An antibody Fv against an archaeal ACT domain-containing protein

The starting design is an antibody Fv that sits against an ACT domain-containing protein from Euryarchaeota. Its heavy chain covers a glutamate-rich set of strands, while its light chain lies by the target's C-terminal end and a nearby helix. All structures and outcomes here are computed, with each mutation's effect inferred from a modelled complex and never measured.

Target sequence: MKKYSIVRLKENKIEFPEDVFEALELEKCEYILIETDPDEKEAVISPLAAKGSDLVEINLILKNIPGASAKVDLFLGENLINILYEEGEMIDDDKSTNVRLVDISKSKLTVEDIKKHLKDLDVIEEFEVLKI

Starting design: VH: DVQLQESGPSLVKPSQTLSLTCSVTGDSIRKLLMSWIRKFPGNRLEYMGYVRFTGSTAYNPSLKSRISITRDTSKNQYYLDLNSVTTEDTATYYCANLFRGYWGQGTLVTVSA VL: DIVLTQSPATLSVTPGNSVSLSCRASQSVDDSLHWYQQKSHESPRLLIKAASTLHSGIPSRFSGSGSGTDFTLSINSVETEDFGMYFCQQRYTVPLTFGGGTKLEIK

Folding the sequences together gives this model.
Amino acid sequence: MKKYSIVRLKENKIEFPEDVFEALELEKCEYILIETDPDEKEAVISPLAAKGSDLVEINLILKNIPGASAKVDLFLGENLINILYEEGEMIDDDKSTNVRLVDISKSKLTVEDIKKHLKDLDVIEEFEVLKI
Amino acid sequence: DVQLQESGPSLVKPSQTLSLTCSVTGDSIRKLLMSWIRKFPGNRLEYMGYVRFTGSTAYNPSLKSRISITRDTSKNQYYLDLNSVTTEDTATYYCANLFRGYWGQGTLVTVSA
Amino acid sequence: DIVLTQSPATLSVTPGNSVSLSCRASQSVDDSLHWYQQKSHESPRLLIKAASTLHSGIPSRFSGSGSGTDFTLSINSVETEDFGMYFCQQRYTVPLTFGGGTKLEIK
Repeated sequence: MKKYSIVRLKENKIEFPEDVFEALELEKCEYILIETDPDEKEAVISPLAAKGSDLVEINLILKNIPGASAKVDLFLGENLINILYEEGEMIDDDKSTNVRLVDISKSKLTVEDIKKHLKDLDVIEEFEVLKI
Repeated sequence: DVQLQESGPSLVKPSQTLSLTCSVTGDSIRKLLMSWIRKFPGNRLEYMGYVRFTGSTAYNPSLKSRISITRDTSKNQYYLDLNSVTTEDTATYYCANLFRGYWGQGTLVTVSA
Repeated sequence: DIVLTQSPATLSVTPGNSVSLSCRASQSVDDSLHWYQQKSHESPRLLIKAASTLHSGIPSRFSGSGSGTDFTLSINSVETEDFGMYFCQQRYTVPLTFGGGTKLEIK
């Protein structure tokens, strides 16, 4: 059942009403995701990651061939790297842009280890890795 | 070779929006992670934000939602808008790809009445 | 935010001598620490990536070391072209931050 709240906007800030804070279980959350659709003038807010998460952003240019994304995701999964959010866009017939927002807190790999492995994946044309 | 060139007004009045363009030659901006960085008087450097390969952005929270970074892939350009400027926003503004070490020449923007 | 503290603020050296510049982070940044040179009226130039990797086109007299919180940029046999500002930068976590810089000047 959907519920609603009315919150007075003060500058560019809102405070979560207590029932929203509880419903989304934000007490144990360190990060939230805000997905904005400017054309529809709406946003979705969801819990992203608990306290203790170790967030890394992986930016990719992938070859537009079957299984390219799957090879990346297999590497991540095999190393206990949890994908929290992803986005992608085709840029031409041959390539796509991709982002993976991941949690590496349970992985034995460092950011540098991740870079080394990504460098060996032939489906990746370019990548950059940034810890959040 | 990739080259980055900032352009825009050198003088902006308080409360207005500072708008800059970064023009890129030598490669497609679809392949570049681009950042805006500013250098204040006194040599302090501040990271402002970046544009991902997908075109989505991440901003330094210190800018309090005053910042907008956009791009036009057909013109191979990045844009910076900083609204509600004060004299504290006087700085030299750079566009840069920090990962590959490409920087524009920088453009000094003075905020003054 | 991760604070990067560079020391000394100014370092005077005679060309031909060697120097070391320090950057200390307020918390561990693993090896995600980078070094830049900025000469008067120029844009920053990337020297060292990931604490110790020499960037393409940078003379081998530059080297970097360290991990965690303590990092060093070394210049073996300083040349007259090396004078200017040196900045460290961390890319371990957002927001990315820079050190306050070290000015290398002729003695």

Residues are numbered sequentially along each chain, without an antibody numbering scheme. At the outset, heavy-chain Arg52 and Arg100 form salt bridges with the target's Glu57 and Glu126, respectively, and heavy-chain Phe99 rests on its Glu128 and Leu130. Light-chain residues 92 to 94 meet the target's Lys131 and Ile132. Each round is compared with the best design so far, the incumbent.

In round one, if light-chain arginine 91 is changed to serine and leucine 96 to proline, the Fv is predicted to bind about as strongly as before. Arg91 only grazes the target's Leu130 and Lys131, and Leu96 only grazes Leu130. Serine keeps a faint touch on Lys131, while proline makes no lasting contact. Little seems to be at stake in these marginal contacts, and the starting design remains the incumbent.

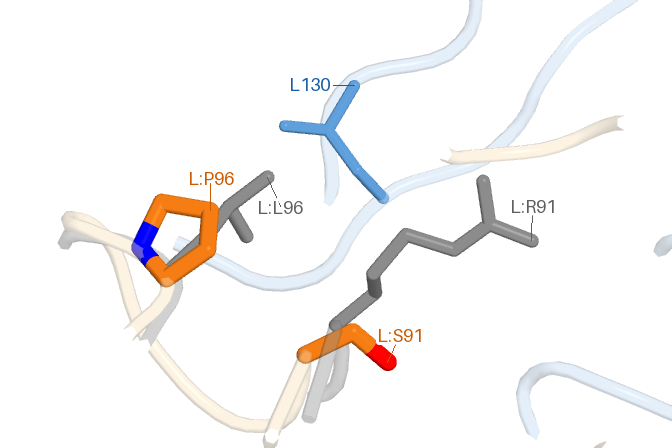
Light-chain arginine 91 to serine and leucine 96 to proline near the target's Leu130, with old side chains gray, new ones orange and target residues blue. The close-ups each come from a single predicted structure, whose polar contacts are dashed; the text goes by what most predictions agree on, which may be fewer bonds.

In round two, the predicted outcome for light-chain arginine 91 to tyrosine is a gain. Tyrosine itself merely brushes the target's Lys115, Val129 and Leu130, but its neighbours engage. Light-chain Ser32 hydrogen-bonds to Lys115, and light-chain Tyr92 packs against Val111 and pairs backbone to backbone with Lys131, although light-chain Thr93 loses its bond to the Ile132 backbone. Since the serine variant also removes the positive charge without benefit, the ring may help by settling the surrounding loops. Tyr91 is carried forward.

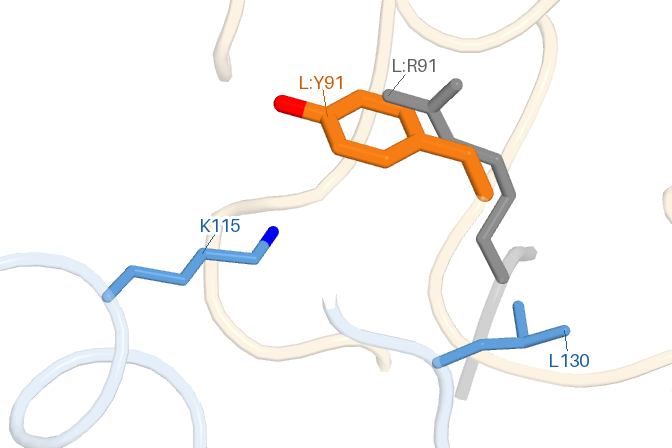
Light-chain arginine 91 to tyrosine, with the target's Lys115 and Leu130.

In round three, should the Fv carry heavy-chain arginine 30 to threonine, its predicted affinity holds steady. Arginine lies against the target's Ile91 and hydrogen-bonds to its backbone. Threonine keeps only the packing, which suggests that the bond is dispensable. The incumbent stays.

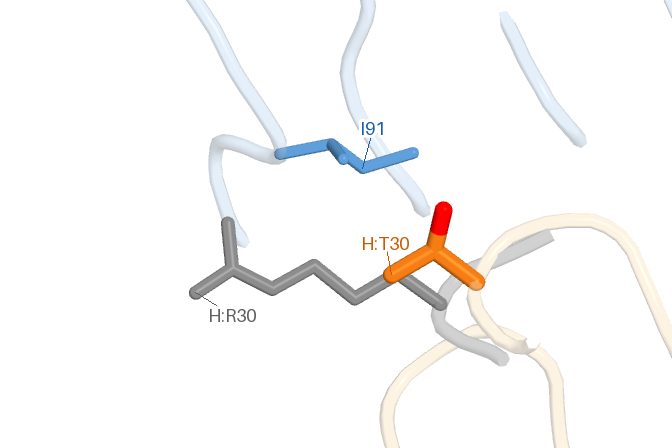
Heavy-chain arginine 30 to threonine, beside the target's Ile91.

In round four, the sequence containing heavy-chain arginine 30 to tryptophan is computed to bind with essentially unchanged tightness. The large ring also rests on the target's Ile91 without the backbone bond, while heavy-chain Thr54 loses its hydrogen bond to Glu87 and its packing on Thr97 and Asn98. Extra bulk brings no net advantage, and the mutation is set aside.

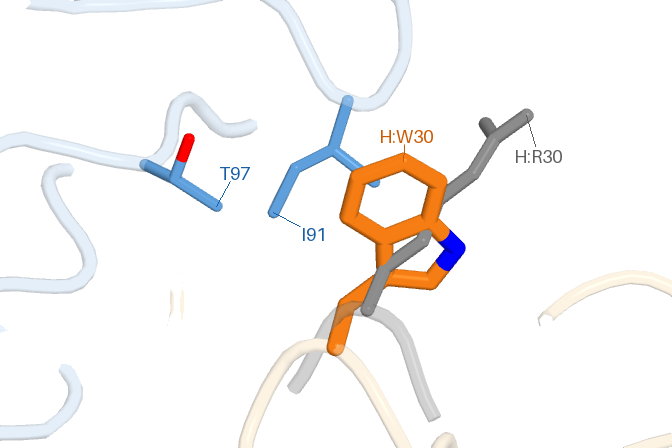
Heavy-chain arginine 30 to tryptophan, with the target's Ile91 and Thr97.

In round five, heavy-chain leucine 33 to lysine together with light-chain serine 32 to aspartate seems to diminish predicted affinity. Lys33 forms a salt bridge with the target's Glu128 but gives up the leucine's packing on Asn59. Asp32 replaces the serine's hydrogen bond to the target's Lys115 with a salt bridge. Charged groups are costly to strip of water, and these pairings may not repay that cost, though neither mutation can be blamed individually. Both are dropped.

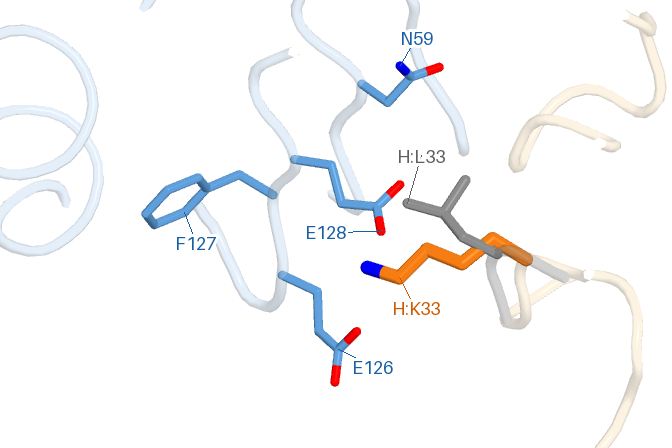
Heavy-chain leucine 33 to lysine, with the target's Asn59, Glu126, Phe127 and Glu128.

In round six, the variant with heavy-chain phenylalanine 99 to leucine and light-chain aspartate 31 to asparagine loses a great deal of predicted strength against the incumbent. Phe99 covers the target's Glu128 and Leu130, whereas leucine reaches only Glu128. Asn31 packs against the target's Glu112, removing a close approach of like charges. Farther off, heavy-chain Thr54 and Ser56 both lose their hydrogen bonds to Glu87, while light-chain Thr93 regains its bond to Ile132. Loss of the aromatic cover is a plausible cause, but the pair leaves this unproven. Neither is kept.

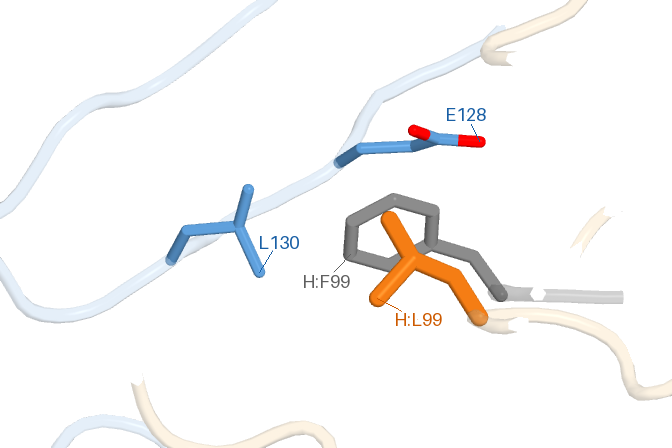
Heavy-chain phenylalanine 99 to leucine, with the target's Glu128 and Leu130.

In round seven, if light-chain aspartate 31 is changed to serine, the Fv is expected to bind more strongly. Aspartate holds a negative charge close to the target's Glu112. Serine scarcely meets that residue, and neighbouring light-chain Asp30 now packs against it. Relief of repulsion is the likely explanation, which also casts more suspicion on Leu99 in the preceding round. Ser31 joins the incumbent.

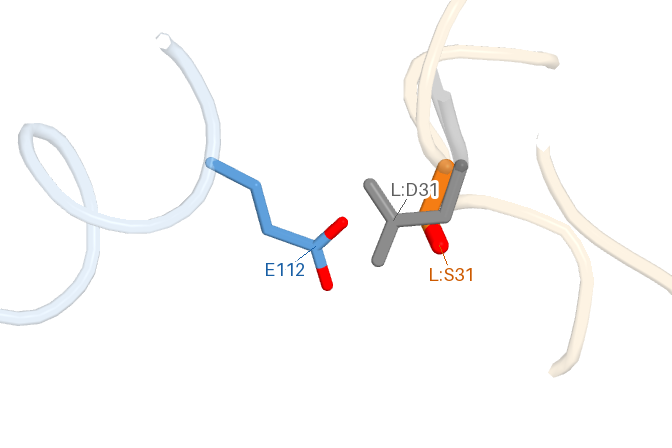
Light-chain aspartate 31 to serine, beside the target's Glu112.

In round eight, the computed outcome for heavy-chain arginine 30 to threonine with light-chain aspartate 30 to glutamate is a gain. Threonine preserves the packing on the target's Ile91. Light-chain Asp30 hydrogen-bonds to the backbone of the target's Glu112, and the longer glutamate bonds to the backbones of both Val111 and Glu112 while packing on Val111. Its charge remains near that of Glu112, but backbone amides at the start of a helix are good partners for a carboxylate. Threonine alone makes no difference in round three, so glutamate is the likelier contributor. Both are carried forward.

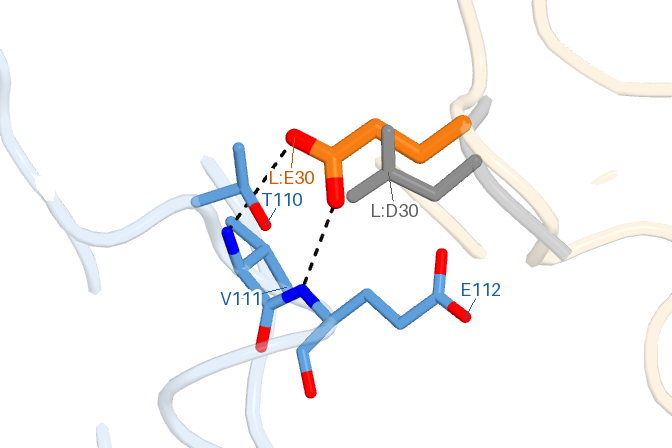
Light-chain aspartate 30 to glutamate, with the target's Thr110, Val111 and Glu112.

In round nine, should the Fv carry light-chain threonine 93 to serine and valine 94 to leucine, its predicted affinity rises. Ser93 still lies against the target's Lys131 but lacks the threonine's hydrogen bond to that backbone. Leu94 packs on the target's Leu130, as valine does, and adds a backbone-to-backbone bond with Lys131. Heavy-chain Lys31 and Arg52 also gain packing on Ile61 and Val99, respectively. The loop may now fit the edge of the target's strand better. The credit belongs to the pair, and both are retained.

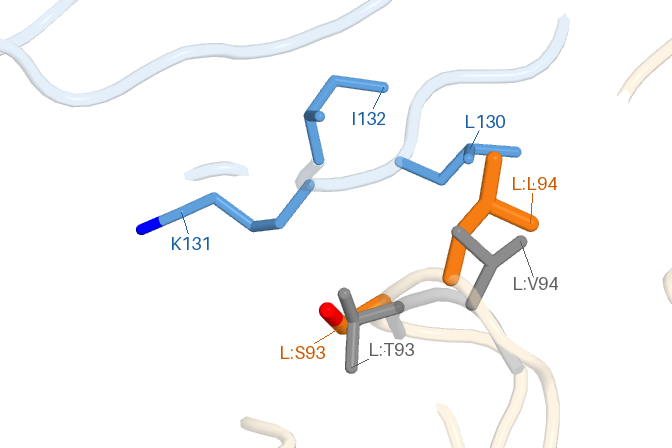
Light-chain threonine 93 to serine and valine 94 to leucine, with the target's Leu130, Lys131 and Ile132.

In round ten, the sequence containing heavy-chain arginine 100 to leucine and light-chain glutamate 30 to alanine is predicted to bind far more loosely. Arg100 forms salt bridges with the target's Glu126 and Glu128 and a hydrogen bond to the Phe127 backbone, whereas leucine only skims Glu126. Ala30 touches the target's Glu112 but cannot make the glutamate's bonds to the helix backbone. Each chain thus loses a polar anchor, and their shares of the decline cannot be separated. The incumbent stands.

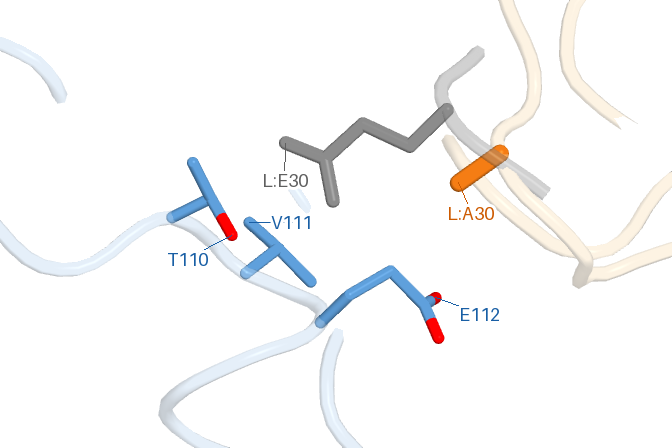
Light-chain glutamate 30 to alanine, with the target's Thr110, Val111 and Glu112.

In round eleven, heavy-chain phenylalanine 53 to glycine with light-chain serine 31 to histidine seems to enhance predicted affinity. Phe53 spreads across the target's Asn59, Leu60, Ile61, Thr97 and Glu126, while glycine keeps only a trace of contact with Thr97. His31 packs and hydrogen-bonds against the target's Glu112, which serine hardly reaches. Nearby, heavy-chain Lys31 and Leu33 gain packing, heavy-chain Thr54 loses some, and light-chain Glu30 loses its bond to Val111. Histidine is a sensible partner for a carboxylate, but the contacts do not explain why so much aromatic packing can be spared. Both mutations enter the incumbent, with their separate effects unknown.

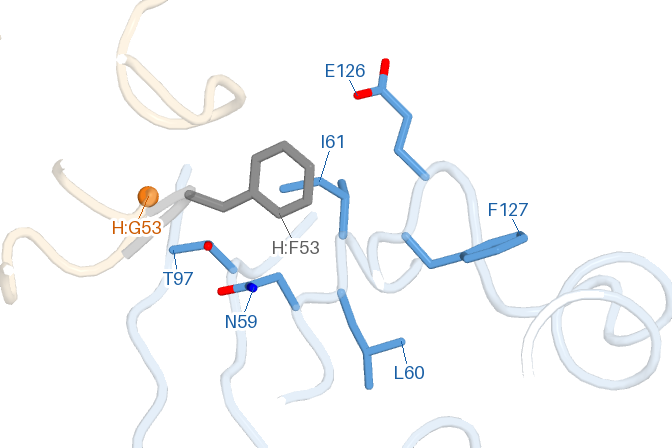
Heavy-chain phenylalanine 53 to glycine, with the target's Asn59, Leu60, Ile61, Thr97, Glu126 and Phe127.

In round twelve, the variant with heavy-chain threonine 30 to valine keeps the predicted strength of the incumbent. These similarly shaped side chains both rest on the target's Ile91, so the hydroxyl appears unimportant. Thr30 stays.

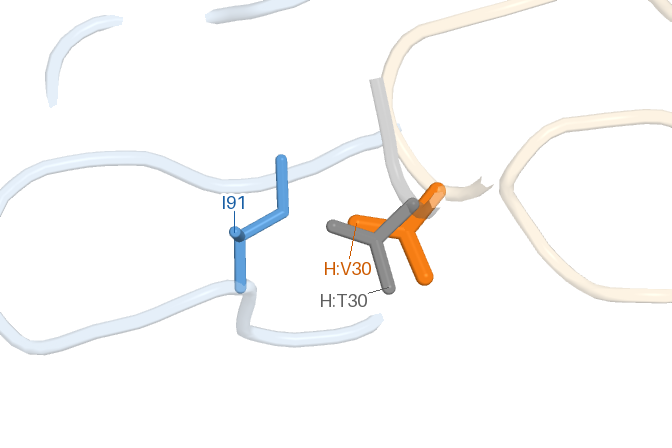
Heavy-chain threonine 30 to valine, beside the target's Ile91.

In round thirteen, if heavy-chain tyrosine 50 is changed to phenylalanine, the Fv is expected to bind about as strongly. The hydrogen bond to the target's Glu57 goes with the hydroxyl, leaving a glancing contact, and heavy-chain Arg52 stops packing on Val99. Neither loss appears costly, and the incumbent is unchanged.

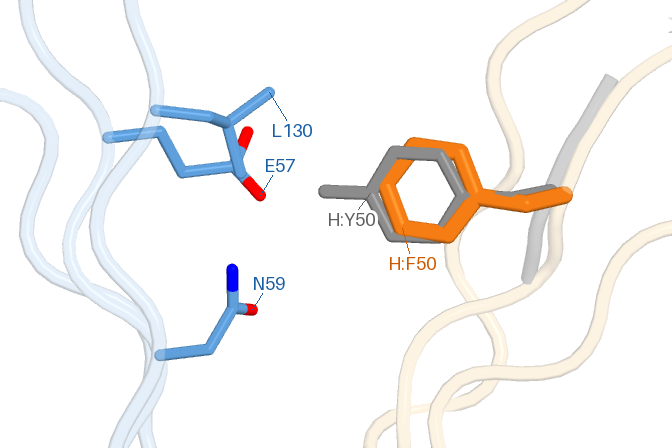
Heavy-chain tyrosine 50 to phenylalanine, with the target's Glu57, Asn59 and Leu130.

In round fourteen, the predicted outcome for heavy-chain tyrosine 50 to proline is a loss. The bond to the target's Glu57 again disappears, and proline finds no stable contact. Heavy-chain Arg52 and Leu33 lose their packing on Val99 and Glu128, respectively, although light-chain Ser93 gains some on Lys131. Because phenylalanine is tolerated, the likely cause is the missing ring or proline's constraint on the backbone. Tyr50 is retained.

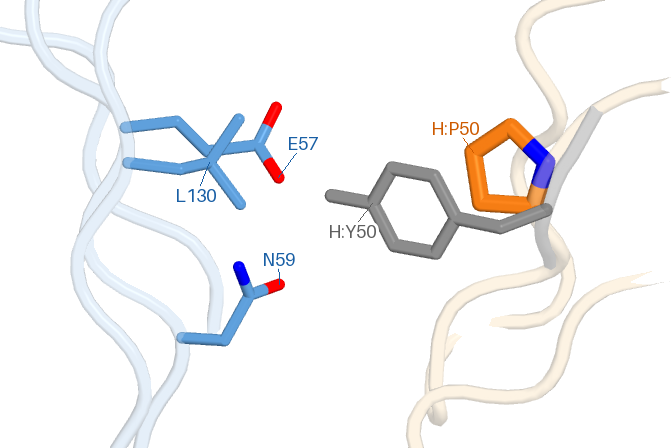
Heavy-chain tyrosine 50 to proline, with the target's Glu57, Asn59 and Leu130.

The best design overall is the one from round eleven, with a confidently modelled interface and predicted binding far better than that of the start. It carries heavy-chain Thr30 and Gly53 and light-chain Glu30, His31, Tyr91, Ser93 and Leu94.

Final design: VH: DVQLQESGPSLVKPSQTLSLTCSVTGDSITKLLMSWIRKFPGNRLEYMGYVRGTGSTAYNPSLKSRISITRDTSKNQYYLDLNSVTTEDTATYYCANLFRGYWGQGTLVTVSA VL: DIVLTQSPATLSVTPGNSVSLSCRASQSVEHSLHWYQQKSHESPRLLIKAASTLHSGIPSRFSGSGSGTDFTLSINSVETEDFGMYFCQQYYSLPLTFGGGTKLEIK

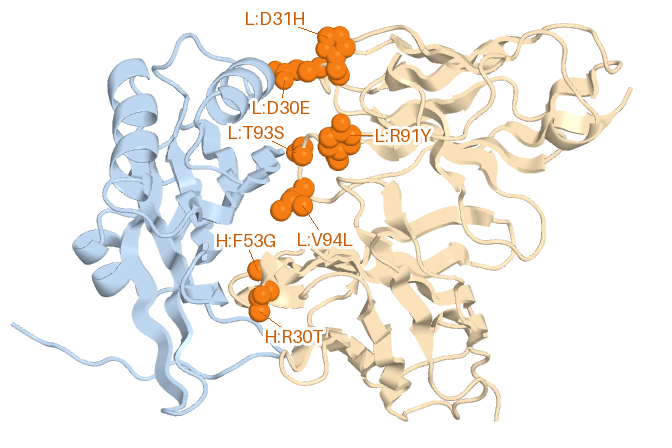
The whole final complex, with the target pale blue, the Fv pale orange and side chains that differ from the start as orange spheres.

Against the target's acidic strands, the predictions favor keeping heavy-chain Arg100 by Glu128, Phe99 over Glu128 and Leu130, and Leu33 by Asn59, although each is tested only in a paired mutation. Heavy-chain Arg52 on Glu57, and Thr54 and Ser56 on Glu87, complete this face but are never varied. Heavy-chain position 50 suits an aromatic ring, with or without a hydroxyl. Heavy-chain position 30 accepts varied side chains against Ile91, and position 53 can do without its ring, at least alongside light-chain His31.

On the light chain, the predictions favor glutamate at 30 to meet the helix backbone, serine or histidine at 31 beside the target's Glu112, and the original serine at 32 facing Lys115. They also favor tyrosine at 91, with Tyr92, Ser93 and Leu94 lying along the target's Leu130 and Lys131. They argue against aspartate at light-chain 31, proline at heavy-chain 50, removing the charged anchors together, and assuming that new salt bridges will improve on neutral contacts.